The target is 2-C-methyl-D-erythritol 2,4-cyclodiphosphate synthase from Bacillota.

Target sequence: MSNKFSLSAIGQDSHRFVSTDDEKPLVLGGLTFEAEQGLEGNSDADVLLHALTNAISGITCIPILGDIADELCLKHKITDSSAYLEIALADLAEAGYELAHISFTVQAKKPKFLPIIEDIRKSIAKIVDLPKEHVMLTATSGENLTEVARGAGIEAFCIITVVPLESESYNS

Starting nanobody, numbered sequentially along the chain: QVQLVESGGALVQPGGSLRLSCAASGFRSKYQFMRWYRQAPGKEREWVAGMASISGITSYEDSVKGRFTISRDDARNTVYLQMNSLKPEDTAVYYCNVLRATDYWGQGTQVTVSS

Predicted starting complex, target first:
């Protein structure tokens, strides 16, 4: 494509908290919070990386969360959601784009996000090879207006901006 | 064009070691999920090991855990399978694979473990 443009896409994901007697830790943005109640799912249920993965699929038109992620999780026992994200990033590059900016909004009654936002931004920026200043997250409790806001789980929306790649191939 | 080239297959004695290489070219991304598979005569191809290229996340089939190690040289865009404590049941053609919506496969390299 000789006249590629920057594109934007949105992705969403949500997961229920596990039962209170389940010791599954909470994983957000590639970081593990051992003392926090985890989210239901076959994987680590990293709702931020899942929303980002879905946003990338909005550019590539290739779903990763589904058959591909299930193969990795169930057949290869890879539960770290950053592996699913890496496949989406590979597809993005093959489509001729790279990430330029990532913006999350999160609804959660718990945990409190303010103390952990900086660490999450750093973690995601490292995974996707962006400056931290290009990865932002805002959070709201949701004022008890939804089941998520009442503490049933965590919901994330992710908007990305992608730009055309400058080079044709990374490894040739 | 995307190419995967395996090398390093050989005849070795039980208990020996061998390192397989898979050189990858033609990909537009540094993000690749590389897998090793093997196929013994008369058997179906089976997954052996996999590795995400940037995060370094690895996983292994149960029968090779502790004996096989997958690793990557980013500068050469090459994935390795270090095989230690080899057993006759490890005899197979070993294939390199990149996991995508459309799979990419190498042509295979023969490993034979025999006294």
């Amino acid at each position: 494509m000789s006249n590629k443009f920057s594109l934007s896409a949105i992705g969403q994901d949500s997961h229920r908290f596990v039962s209170t007697d389940d010791e599954k830790p909470l994983v957000l943005g590639g970081l593990t919070f051992e003392a926090e109640q985890g989210l239901e799912g076959n994987s680590d249920a990293d709702v931020l990386l899942h929303a980002l993965t879905n946003a990338i699929s909005g550019i590539t038109c290739i779903p990763i969360l589904g058959d591909i992620a299930d193969e990795l999780c169930l057949k290869h026992k890879i539960t770290d959601s950053s592996a699913y994200l890496e496949i989406a990033l590979a597809d993005l590059a093959e489509a001729g784009y790279e990430l330029a900016h990532i913006s999350f909004t999160v609804q959660a009654k718990k945990p409190k996000f303010l103390p952990i936002i900086e660490d999450i931004r750093k973690s995601i920026a490292k995974i996707v090879d962006l400056p931290k200043e290009h990865v932002m997250l805002t959070a709201t409790s949701g004022e008890n207006l939804t089941e998520v806001a009442r503490g049933a789980g965590i919901e994330a929306f992710c908007i990305i901006t992608v730009v055309p790649l400058e080079s044709e191939s990374y490894n040739s | 064009q995307v190419q995967l080239v395996e090398s390093g297959g050989a005849l070795v004695q039980p208990g020996g070691s061998l390192r397989l290489s898979c050189a990858a070219s033609g990909f537009r991304s540094k993000y690749q999920f590389m897998r090793w598979y093997r196929q013994a005569p008369g058997k179906e191809r089976e997954w052996v090991a996999g590795m995400a290229s940037i995060s370094g996340i690895t996983s292994y089939e149960d029968s090779v855990k502790g004996r096989f190690t997958i690793s990557r040289d980013d500068a050469r865009n090459t994935v390795y399978l270090q095989m230690n404590s080899l057993k006759p049941e490890d005899t197979a053609v070993y294939y390199c694979n990149v996991l995508r919506a459309t799979d990419y496969w190498g042509q295979g390299t023969q490993v034979t473990v025999s006294s």

All structures and binding effects here are model predictions, and experiments might show something different.

## Variant 1: F27Y, S29F, I54N

Swapping F27Y and S29F in CDR1 together with I54N in CDR2 is predicted to impair binding greatly. Binder N54 keeps the backbone hydrogen bond to target E86, but position 27 loses its bond to target Y170 and position 29 leaves target A90. Binder R28 also gives up its hydrogen bonds to target E94. The damage appears to centre on CDR1, and the starting sequence remains the working design.

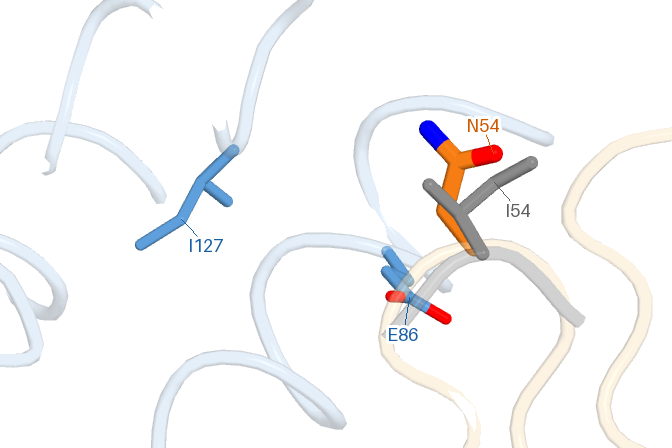
I54N beside target E86 and I127, with the old side chain gray, the new one orange and target residues blue. Here and below, any dashes link polar atoms that lie close in one sampled model; some don't hold up in repeat predictions, and the text doesn't count them.

## Variant 2: S53N, I57Y, S59H

With the CDR2 swaps S53N, I57Y and S59H, the modelled interaction gets much weaker. The original residues meet target E86, D80, A83, H76 and I78. Larger side chains may crowd this surface, but the variant cannot be placed reliably, so the cause is uncertain.

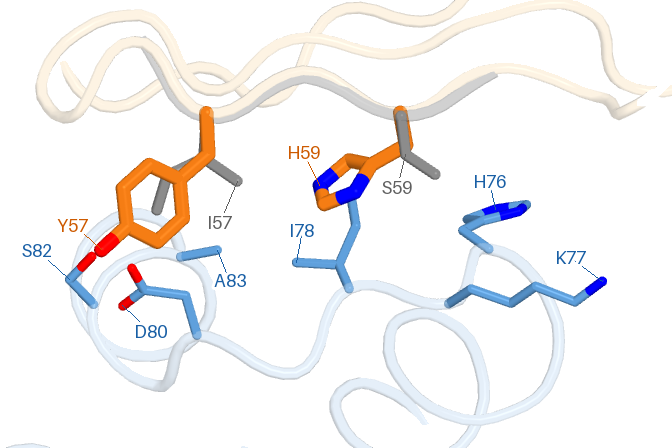
I57Y and S59H laid onto the earlier design's pose, near target H76, I78, D80 and A83.

## Variant 3: G26Y, K30S

G26Y and K30S, both in CDR1, are predicted to impair binding. Binder K30 forms a salt bridge with target D129 and lies against Y170, whereas the short, neutral serine holds neither. Y26 finds no lasting partner, and the bond from binder F27 to target Y170 disappears. The lost charge pair is a plausible cause, though replacing a flexible glycine may also matter.

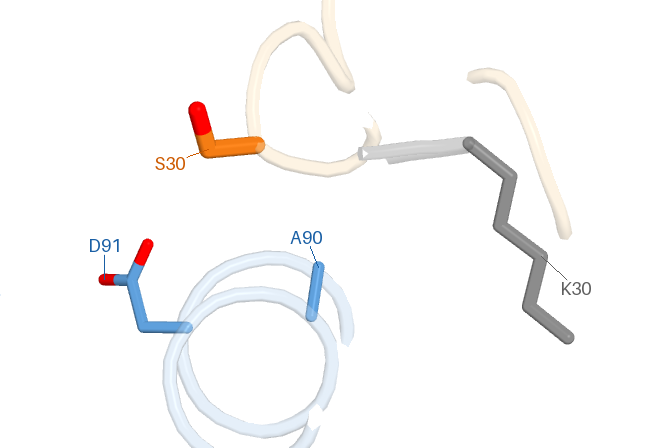
K30S with target A90 and D91, the old binder laid onto the new pose.

## Variant 4: S29P, K30L

The modelled interaction weakens with S29P and K30L. These CDR1 positions lose their contacts with target A90, D129 and Y170, and the binder shifts. Proline restricts the backbone and leucine cannot form a salt bridge, so either could unsettle the loop.

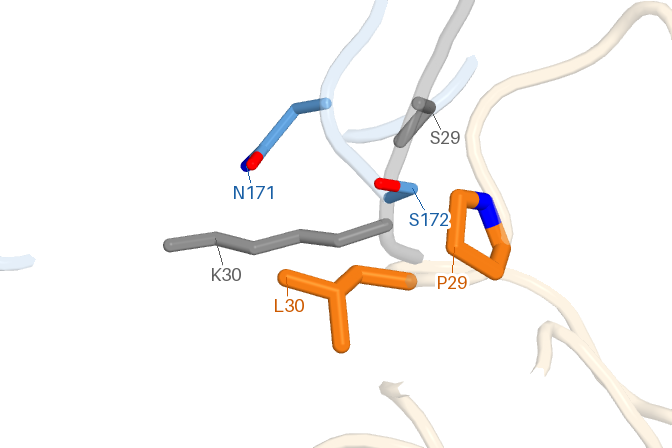
S29P and K30L with target N171 and S172, the old binder laid onto the new pose.

## Variant 5: I54L, S55G, S59T

I54L, S55G and S59T in CDR2 are predicted to improve binding. Binder L54 rests against target S82 and E86, G55 gives up the serine's hydrogen bonds to E86, and T59 stays against target I78 without the bond to H76. Elsewhere, the backbones of binder F33 and S29 gain hydrogen bonds to target E86 and E94, respectively. Glycine may let the loops settle differently against this helix, although the swaps are not separated here. All three enter the working design.

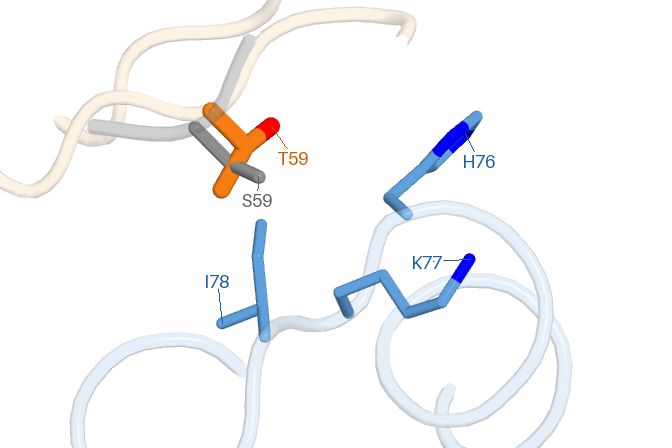
S59T beside target H76, K77 and I78.

## Variant 6: Q32D, A101I

Combining Q32D in CDR1 with A101I in CDR3 makes the modelled interaction much weaker. Binder D32 gains a backbone hydrogen bond to target E86, and I101 touches target I62 as alanine did. However, binder S29 loses its bond to target E94, and binder R100 its salt bridge with D91. Placing a carboxylate near the acidic E86 may be costly, but the contacts alone do not explain so large a drop.

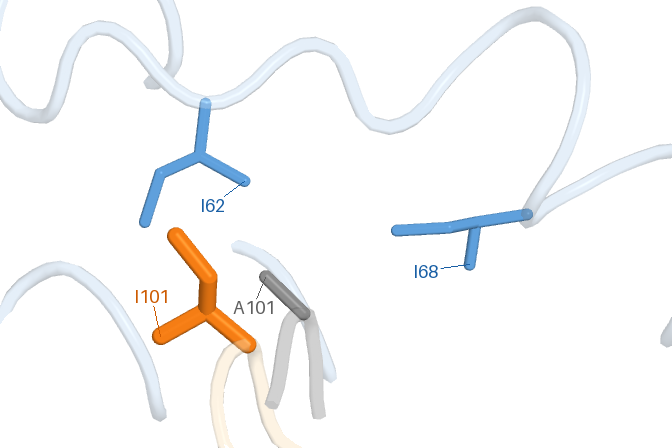
A101I beside target I62 and I68.

## Variant 7: L54I

L54I, which restores the original CDR2 residue, is predicted to improve binding. The backbone bond to target E86 persists, while the side chain trades contact with target S82 for I127. Binder S53 also gains a side-chain hydrogen bond to E86. Isoleucine's branched shape probably suits this hydrophobic neighbour better, and the working design takes it back.

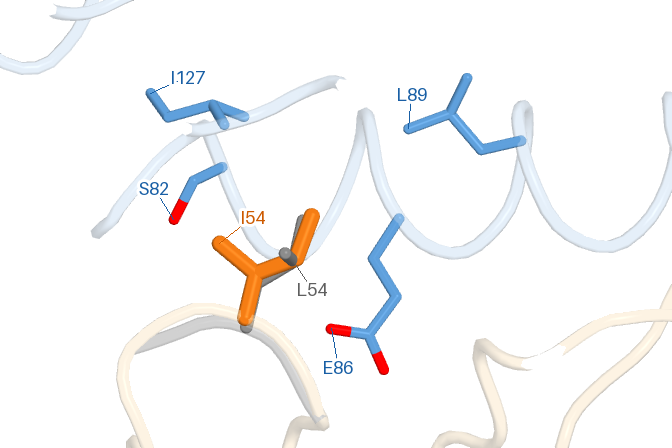
L54I among target S82, E86, L89 and I127.

## Variant 8: Q32N, T59S

The modelled interaction gets stronger with Q32N in CDR1 and T59S in CDR2. Binder N32 only grazes target E86, much like glutamine. S59 keeps the contact with target I78 and the hydrogen bond to the H76 backbone, which threonine also makes by this stage. The gains lie at target E94, which forms a salt bridge with binder R100 and accepts a backbone-directed hydrogen bond from R28. The benefit therefore seems indirect, and both swaps are carried forward.

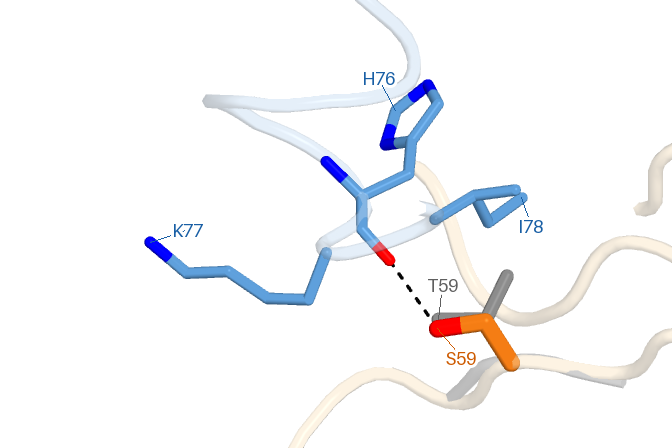
T59S beside target H76, K77 and I78.

## Variant 9: L99K

L99K in CDR3 leaves predicted binding essentially unchanged. Leucine touches target L72 and I87, and lysine touches I68 and I87. Its long hydrocarbon stem can presumably stand in for leucine, while its charge finds no partner. The working design keeps L99.

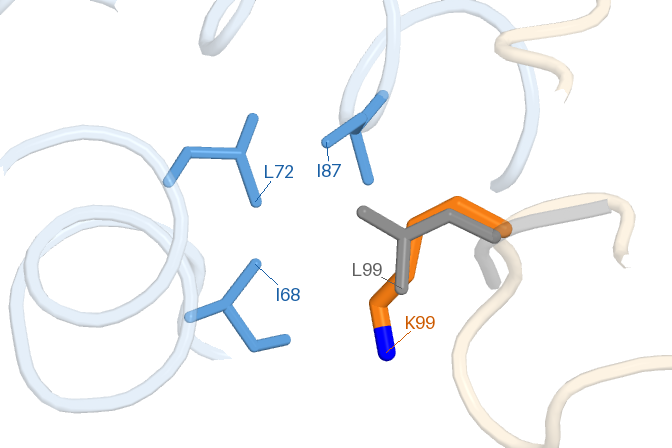
L99K among target I68, L72 and I87.

## Variant 10: R28H, S29M, A101Q

R28H and S29M in CDR1, with A101Q in CDR3, are predicted to impair binding severely. Binder R28 and S29 both hydrogen-bond to target E94, but their replacements hold no stable contact. Binder Q101 still meets target I62, which points to the detached CDR1 segment as the likelier cause.

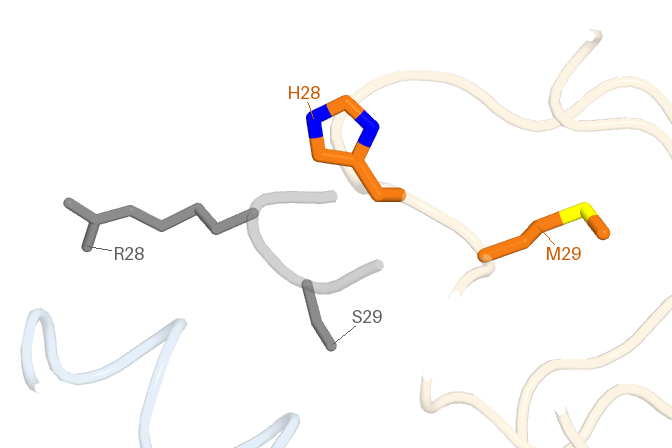
R28H and S29M, the old binder laid onto the new pose, with no target residue near enough to draw.

## Variant 11: R28Y, S29D

With R28Y and S29D, the modelled interaction is weaker. Both CDR1 positions leave target E94: Y28 lies against target A93 and L165, and D29 moves to N171. Aspartate may be disfavoured near E94, and the new contacts apparently do not repay the lost hydrogen bonds.

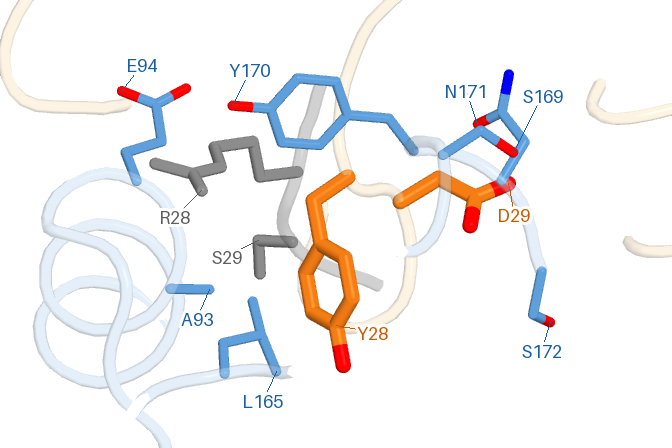
R28Y and S29D near target A93, E94, L165 and N171.

## Variant 12: G26V, S29L, I57W

Predicted binding falls sharply with G26V and S29L in CDR1 and I57W in CDR2. The original residues lie by target S169 and Y170, A90 and E94, and D80, respectively. Each swap adds hydrophobic bulk that may not fit, but without a trustworthy pose none can be singled out.

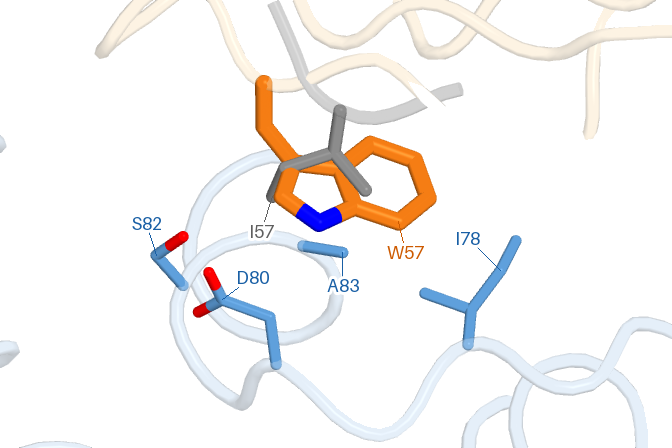
I57W near target I78, D80, S82 and A83.

## Variant 13: F27T, R28Y, S29R

F27T, R28Y and S29R together leave the modelled interaction about as strong as before. This CDR1 segment releases target E94 and engages the target's C-terminal tail more extensively. Binder T27 and Y28 hydrogen-bond to N171, R29 bonds to the backbones of E168 and S169, and Y28 also lies against A93 and L165. This network seems to compensate, so R28Y can be tolerated in the right context. The working design stays as it is.

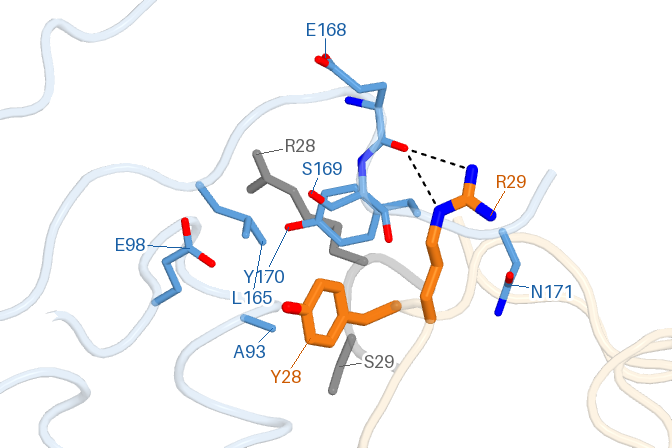
R28Y and S29R near target A93, L165, E168, S169 and N171.

## Variant 14: Y31F, I57V

Y31F in CDR1 and I57V in CDR2 are predicted to impair binding. Binder F31 retains target E86 and L89 but loses A90, while V57 still touches target D80. The bond from binder S29 to target E94 also goes. Losing the tyrosine hydroxyl may reposition the ring, though the smaller valine could contribute.

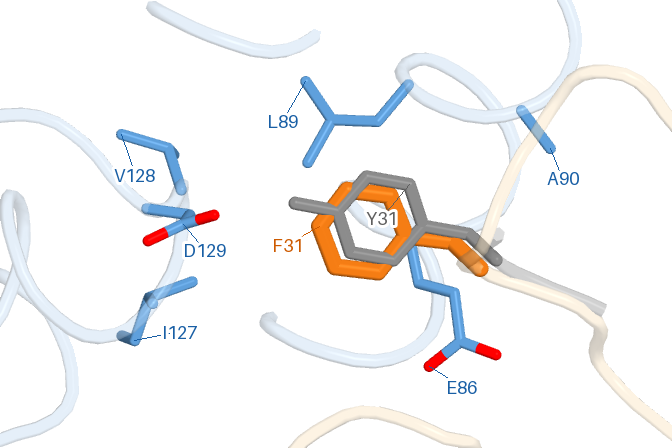
Y31F among target E86, L89, A90 and V128.

## Variant 15: S29Q

S29Q alone weakens the modelled interaction. Glutamine reaches target A93 as well as A90, but the backbone bond to E94 is lost, along with binder R28's hold on that residue. The longer side chain probably pushes CDR1 away from the helix.

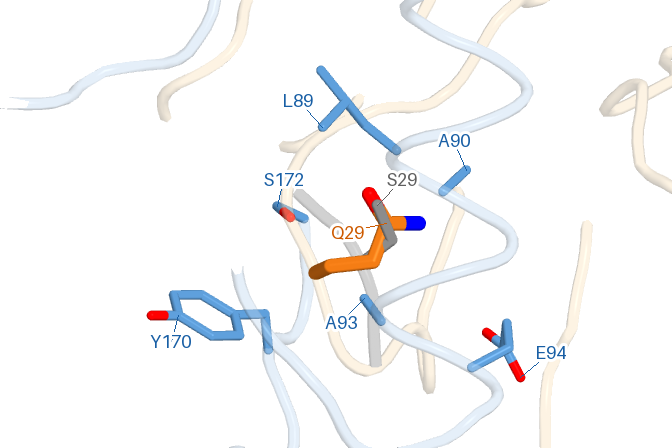
S29Q beside target A90, A93 and E94.

## Variant 16: F27K

F27K is predicted to impair binding. The backbone pairing with target Y170 disappears, K27 merely brushes target N171, and binder R28 loses its hydrogen bonds to target E94. Because phenylalanine bonds through its backbone, its ring may serve mainly to shape CDR1.

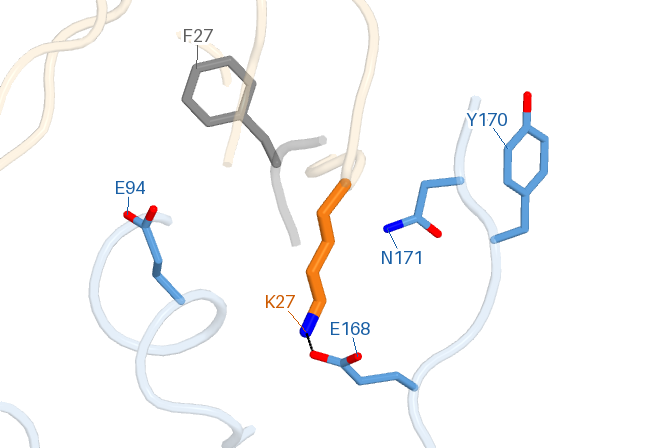
F27K near target E94, Y170 and N171.

## The final design

The best design is variant 8, which differs from the start only by Q32N and S55G. It is predicted to bind far more strongly, with a confidently modelled interface, although neither swap is tested alone.

Final sequence: QVQLVESGGALVQPGGSLRLSCAASGFRSKYNFMRWYRQAPGKEREWVAGMASIGGITSYEDSVKGRFTISRDDARNTVYLQMNSLKPEDTAVYYCNVLRATDYWGQGTQVTVSS

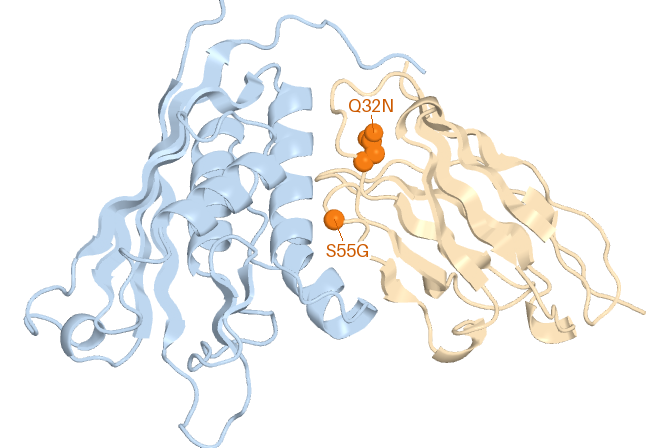
The final complex, with the target pale blue, the binder pale orange and side chains differing from the start as orange spheres.

The predictions favor a binder that follows the target helix bearing E86, A90 and E94. Target E86 takes hydrogen bonds from binder S53 and the backbones of F33 and I54, with isoleucine preferred over leucine at 54 and glycine accommodated at 55. Target E94 is held by R28, a small serine at 29 and the positive charge of R100, while the ring of Y31 covers target L89 and A90. Binder F27 appears to position the backbone against target Y170, and basic K30 and R35 pair with target D129 and E71. The target's hydrophobic L72, I78 and I87 are covered by binder F33 and L99, with lysine tolerated at 99, and S59 supplies a small hydroxyl beside target H76.

The predictions discourage loosening CDR1 from E94 without compensating bonds to the target's tail, and so generally discourage enlarging position 29. Removing the charge at 30, adding an acid at 32, placing a large aromatic at 57 and enlarging A101 also accompany weaker predicted binding, though only in combination with other swaps.